# Building a minibinder against bS16c: what each change does at the interface

The target is the small ribosomal subunit protein bS16c from the green alga Mesostigma viride, possibly a single domain of it. The binder is a 93-residue minibinder.

Target sequence: MVKLRLKRYGRKKRPFYRVIAIDSRCRRDGKALKELGFYDPIAGKTQLDVPNIIFYLKAGAQTSETVGNLLQKAKVFNQLSLLN

Starting binder sequence: GNITIDPKDMYTKPELEVHKELVKLMKNSDGLSDEEFMKKAAKIVAKHVKKHGLDAKDMVAGIDPASLAPAVKKGKDPDAVMKELLKEVEELQ

Predicted complex (target, then binder):
Amino acid sequence: MVKLRLKRYGRKKRPFYRVIAIDSRCRRDGKALKELGFYDPIAGKTQLDVPNIIFYLKAGAQTSETVGNLLQKAKVFNQLSLLN
Amino acid sequence: GNITIDPKDMYTKPELEVHKELVKLMKNSDGLSDEEFMKKAAKIVAKHVKKHGLDAKDMVAGIDPASLAPAVKKGKDPDAVMKELLKEVEELQ
């Protein structure tokens, strides 16, 4: 089962998060099937690989609550319905 | 294709104000425990909830979890961190 999650990178004072696709049965932290996005809270920049996110969503991937909120804010679910 | 998204297109003005303050807190977090950081972050959020007459749950859902990275305990799920933030904000209401 593939799940879209946030993974923390960087250090305490210079953190950022990536949106990753993982197999939820995999024990290895940090081993992602695909990196789908990037957040830099200090620069205030959000970068999303929207085509690949949509691919995983169409394939039945589930999202964590925080990823779901992010995709809603970025209007990715709106684009999903249009690209069908 | 990666798409860079302008925060003004993703977030409301109150959410952007909260994000700016959380970034300032993060830069000035030397010596703060995770619990101390979370309490200060909750005060910031509660202030903006009151200032703008918003719902605390909606404001917390609009916060980027990366803004709370200093308070994330080792191995802690970002979903759990956001729930803790909401609890702290509601306790301040």

Every structure and every outcome below comes from computation; nothing here has been measured.

## The site

The binder's first strand runs alongside the target strand that holds K45, T46, Q47 and L48. In the starting model, binder I3 and I5 pair with it backbone to backbone, and I3 also covers target V50. Binder M26 sits on target P15 and I42, while the loop from P65 to V72 crosses target L6, R8, Y17 and P41. The site is rich in positive charge (target R5, R8, K12, K13, K45 and K73), and binder E15 and D30 form salt bridges with target K73 and K13.

Each round changes the best design so far, which I call the reference. The mutations come first, so you can guess before reading on.

## Facing target Y39 and T66: binder position 64

Round 1 is D64F. D64 is a loop residue that only grazes target Y39. The mutation is predicted to be beneficial, by a plain margin, and F64 joins the reference. The new ring rests on target T66, and binder M82 now reaches target E65 and T66. Binder T4 and I5 lose some contact with target Q47 and L48. A likely reason is that a broad nonpolar side chain covers this surface better than a small charged one.

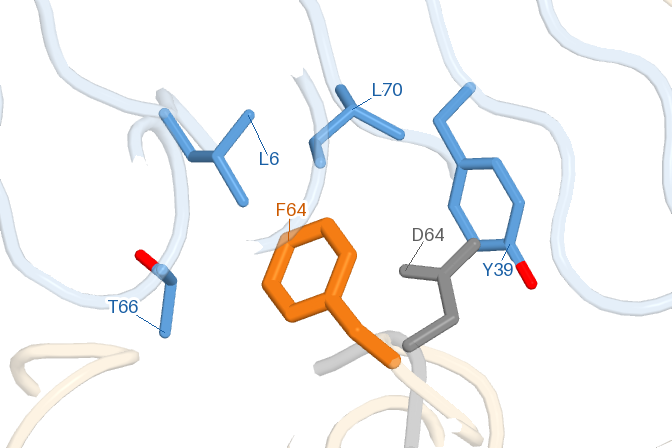
Close-up of D64F, with the old side chain in gray, the new one in orange and target residues L6, Y39, T66 and L70 in blue. In every panel, a dashed line is a polar contact in that particular model; the text follows the consensus of the predictions, so the two can differ.

Round 2 combines Y11F with F64D, which puts the original aspartate back. In the reference, Y11 hydrogen-bonds to target Y39 and lies on target K73, while F64 covers target T66. The pair is predicted to be strongly deleterious, and the reference stands. The model no longer places the binder with any confidence, so there are no contacts to compare. Undoing D64F should cost something by itself. The size of the drop suggests that losing the tyrosine hydroxyl hurts too, though this round doesn't isolate it.

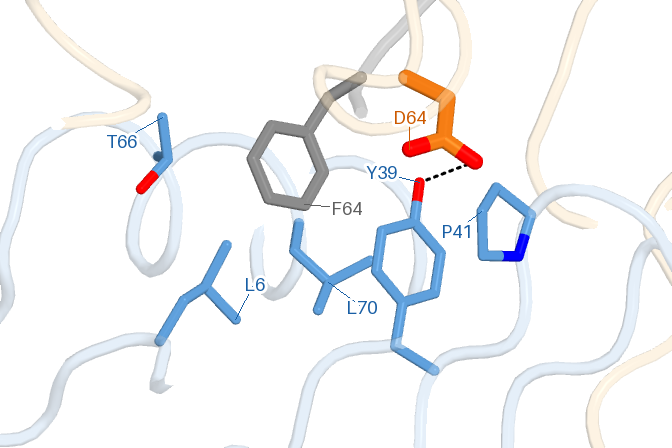
Close-up of F64D, with target residues L6, Y39, P41, T66 and L70.

## The acidic side chains: binder 15, 79 and 30

Round 3 is E15W with D79S. E15, on the first helix, holds a salt bridge with target K73. D79, on the last helix, hydrogen-bonds to target T66 and to the backbone of target E65 and T66, despite sitting near E65's like charge. Together the mutations are predicted to be strongly deleterious, so neither is kept. Again the model finds no placement it trusts. Both replacements remove a negative charge with a clear partner, but the pair can't say how the blame divides.

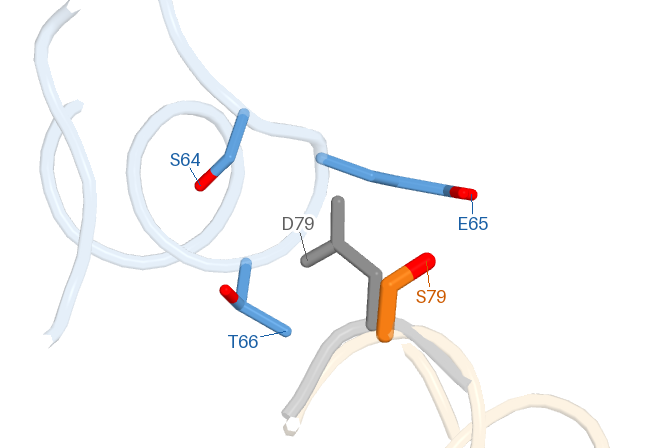
Close-up of D79S, with the variant laid onto the earlier design's pose and target residues S64, E65 and T66 shown.

Round 4 is D30E, at the loop residue bridging to target K13. It is predicted to be neutral, and D30 stays. E30 keeps the salt bridge, and the only loss is binder P65's contact with target Y39. Since the charge is the same, the extra length probably matters little here.

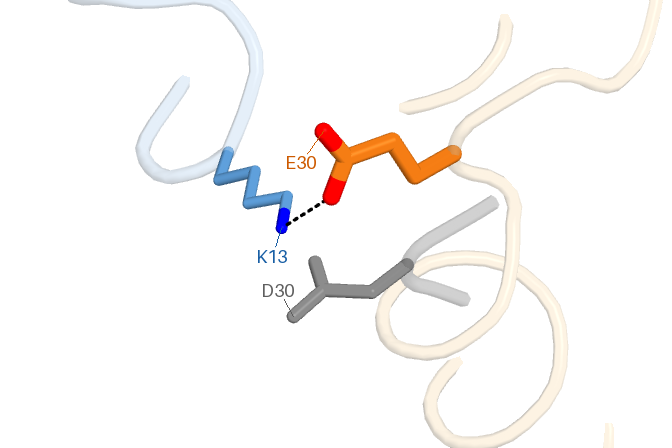
Close-up of D30E, with target residue K13.

Round 5 takes E15W alone, again replacing the partner of target K73. It is predicted to be deleterious, and E15 stays. The model loses its confident placement here as well. Tryptophan is large but carries no charge to answer the lysine, which is the likely problem. The drop is smaller than in round 3, which hints that D79S added to the damage there.

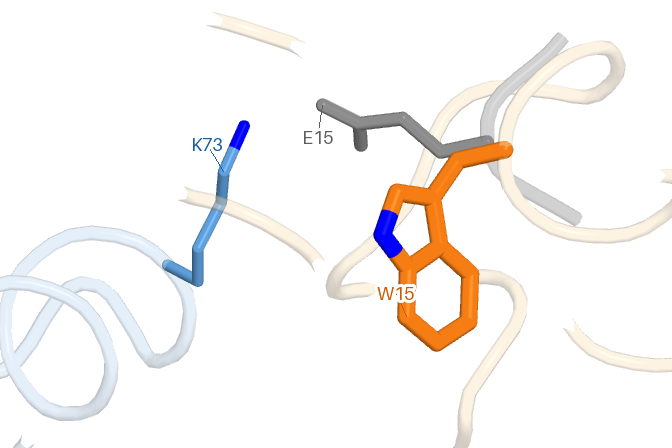
Close-up of E15W, with target residue K73.

## Along the target's edge strand: binder 2, 3, 66 and 71

Round 6 is N2E. N2 sits just before the binder's first strand and lies against target Q47 and D49. The mutation is predicted to be neutral, and N2 stays. E2 gains a hydrogen bond to target Q47 but brings a negative charge close to target D49, and the two effects may roughly cancel.

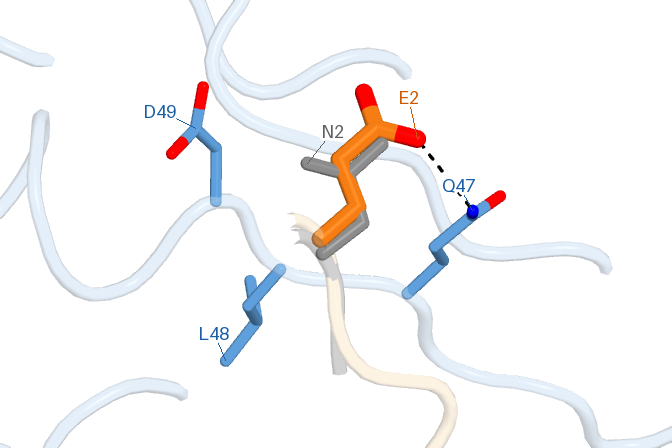
Close-up of N2E, with target residues Q47, L48 and D49.

Round 7 is I3L, in the strand itself, where I3 pairs with the backbone of target L48 and covers V50. This one makes no real difference: it is predicted to be neutral and isn't adopted. L3 keeps both contacts, while binder V72 drops its contact with target R8. Isoleucine and leucine are similar in size and equally nonpolar, so a small effect is unsurprising.

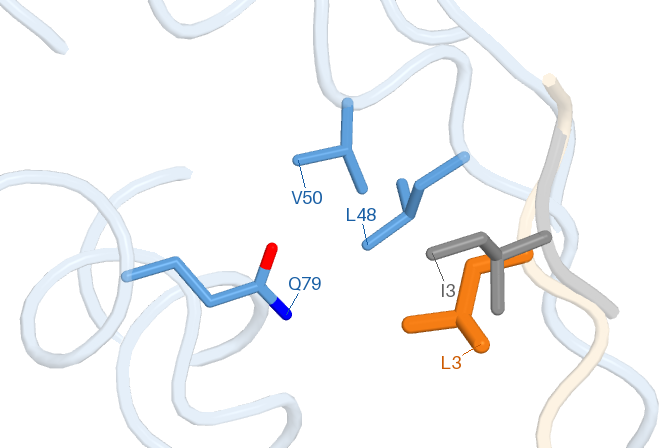
Close-up of I3L, with target residues L48, V50 and Q79.

Round 8 is A66L, in the loop where A66 brushes target Y39 and P41. It is also predicted to be neutral, and A66 stays. The backbone of L66 hydrogen-bonds to target Y39, but V72 again lets go of target R8. The larger side chain gains no lasting contact of its own, which may be why its bulk buys nothing.

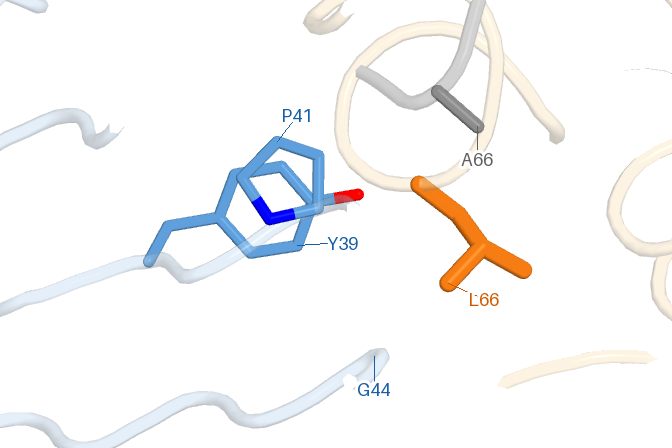
Close-up of A66L, with target residues Y39, P41 and G44.

Round 9 pairs N2T with A71V. N2 touches target Q47 and D49, and A71 has no lasting contact with the target. The pair is predicted to be neutral, so the reference is unchanged. T2 rests on target L48 and D49 instead, and V71 still touches nothing. One small contact is traded for another at position 2, which fits the flat result.

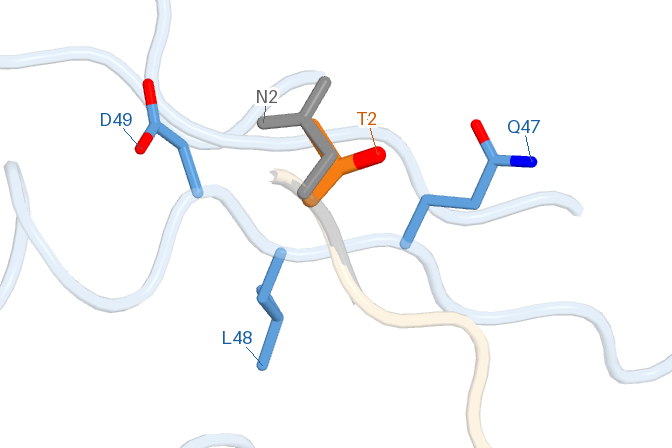
Close-up of N2T, with target residues Q47, L48 and D49.

## Opposite the target's basic residues: binder 15, 76 and 77

Round 10 returns to the salt bridge with target K73, this time with E15R. It is predicted to be deleterious, and E15 stays. No trustworthy placement survives. Arginine sets a positive charge against a lysine, so repulsion is the likely cause. Tryptophan and arginine have little in common except that both lack glutamate's negative charge.

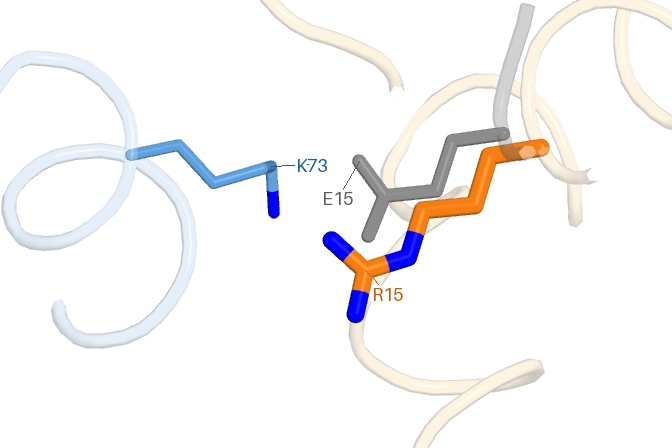
Close-up of E15R, with target residue K73.

Round 11 is K76E with D77E, two neighbors in the loop before the last helix. Neither old residue has a lasting contact with the target. The pair is predicted to be strongly beneficial, and both glutamates join the reference. The backbones of G75 and E76 now pair with that of target R8, G75's backbone also bonds to target R5, and E77 lies against R5. Elsewhere, binder H19 gains a hydrogen bond to the backbone of target I42, while F64 loses its contact with T66. Replacing a lysine with an acid next to two arginines probably helps, but the two mutations were never separated.

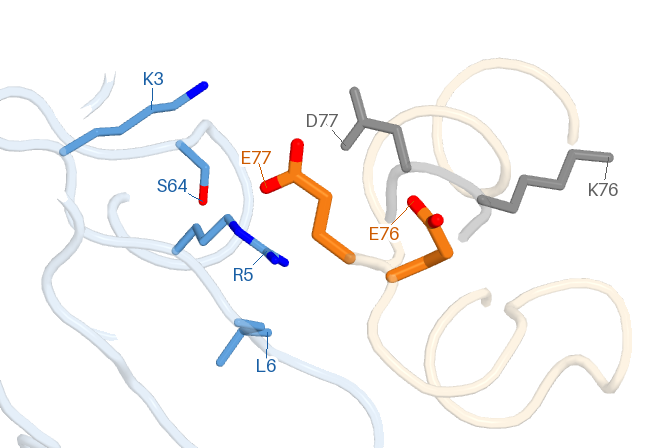
Close-up of K76E and D77E, with the old binder laid onto the new pose and target residues K3, R5, L6 and S64 shown.

## The strand's end and the loop near R8: binder 2 and 73

Round 12 is N2M. In the current reference, N2 touches target Q47, L48 and D49. The mutation is predicted to be beneficial, by a plain margin, and M2 is carried forward. It keeps all three contacts and adds target G37, while binder T4 now lies against Q47. A long, uncharged, nonpolar side chain probably covers more here. Threonine is shorter and glutamate is charged, and neither moved the prediction.

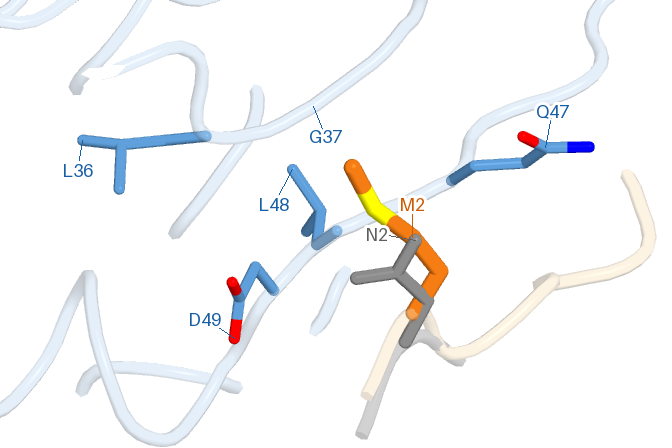
Close-up of N2M, with target residues L36, G37, Q47, L48 and D49.

Round 13 is K73P, at the binder's own K73, which just grazes target R8. It is predicted to be deleterious, and the lysine stays. P73 grazes R8 in the same way, but T4 loses target K45 and the backbone of K27 loses its hydrogen bond to target K13. The local contact doesn't explain the drop. Proline's restricted backbone may disturb the loop.

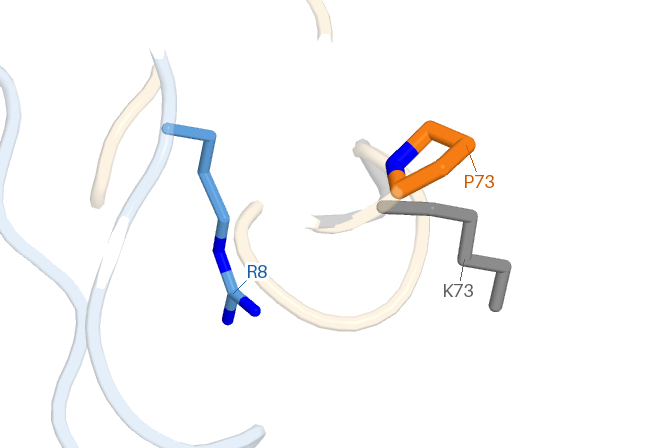
Close-up of K73P, with target residue R8.

## Loops over target G44, P41 and I42: binder 7, 11, 67, 29 and 68

Round 14 is P7D with S67A. P7 lies on target G44. S67 bonds through its backbone to target Y17 and rests on Y17 and P41. The pair is predicted to be strongly deleterious, and neither mutation is kept. There are gains: D7 pairs with the backbone of G44, and binder D6 forms a salt bridge with target K45. But A67 touches nothing, M2 loses G37, and H19 loses its bonds to the backbone of P41 and I42. Those losses probably outweigh the gains, though the two mutations can't be told apart.

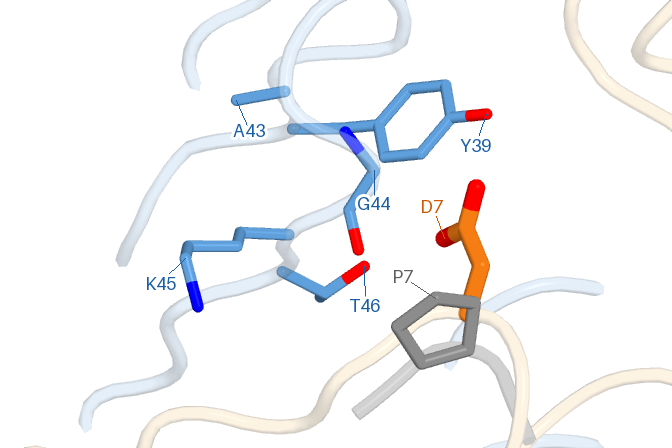
Close-up of P7D, with target residues Y39, A43, G44, K45 and T46.

Round 15 pairs P7D with Y11F. P7 lies on target G44, and Y11 on target K73. This too is predicted to be strongly deleterious, and the reference stands. D7 and D6 make the same new contacts as before, and F11 still covers K73. H19 and V23, however, lose target I42, and M2 loses G37. P7D is common to both failed pairs, so it is a suspect, perhaps because the loop gives up a rigid proline.

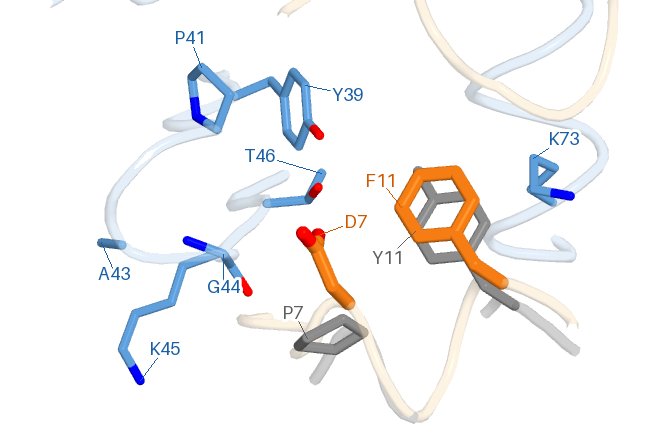
Close-up of P7D and Y11F, with target residues Y39, P41, A43, G44, K45, T46 and K73.

Round 16 is S29D with L68W. S29 grazes target K13, and L68 rests on target P41 and I42. The pair is predicted to be strongly deleterious and is dropped. D29 does engage K13, but D30 loses its salt bridge to that same lysine, and W68 has no lasting contact at all. Tryptophan is probably too bulky for the space leucine fills, although S29D may share the blame.

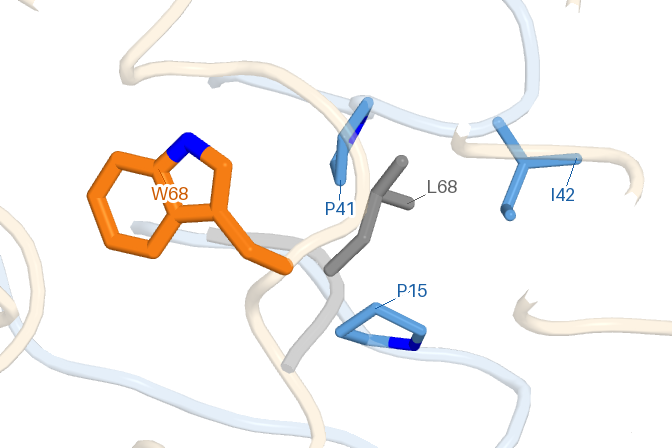
Close-up of L68W, with target residues P15, P41 and I42.

## The final design

The best design is the reference from round 12, which carries D64F, K76E, D77E and N2M. It is predicted to be far better than the start, with a confidently modelled interface.

Final binder sequence: GMITIDPKDMYTKPELEVHKELVKLMKNSDGLSDEEFMKKAAKIVAKHVKKHGLDAKDMVAGIFPASLAPAVKKGEEPDAVMKELLKEVEELQ

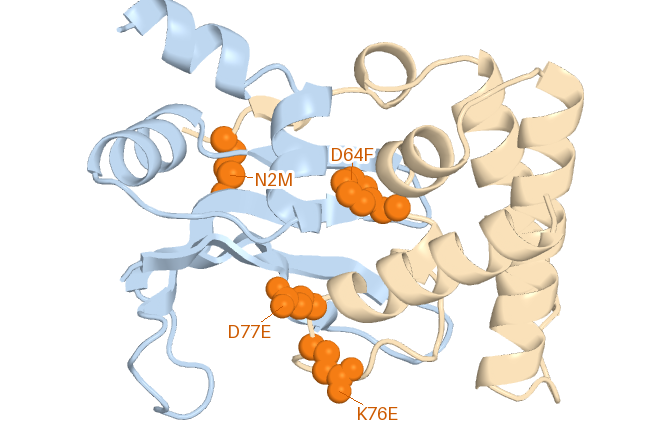
The whole final complex, with the target in pale blue, the binder in pale orange and the side chains that differ from the start as orange spheres.

## What this target wants from a binder

The predictions favor a strand paired with target T46 and L48, with a nonpolar residue such as isoleucine or leucine at position 3. At position 2 they favor a long nonpolar side chain, methionine, over asparagine, threonine or glutamate. At position 64 they favor an aromatic ring over aspartate.

Opposite the basic residues they favor acids. Glutamate at 15 answers target K73, and both uncharged and positive replacements are predicted to hurt. At position 30, aspartate and glutamate serve K13 equally well. Glutamates at 76 and 77 suit the stretch near R5 and R8 as a pair, with their separate shares unknown. D79 looks worth keeping for its bonds around T66, though it was only changed alongside E15.

In the loops, the predictions favor keeping K73 over proline, and leaving P7, Y11, S67 and L68 alone. The evidence on those four is less certain, because each was changed only in combination. The thing to avoid is trading a residue that already fits for a new contact nearby: in rounds 14 to 16, fresh contacts with K45, G44 or K13 came with losses around P41 and I42, and the predictions fell sharply.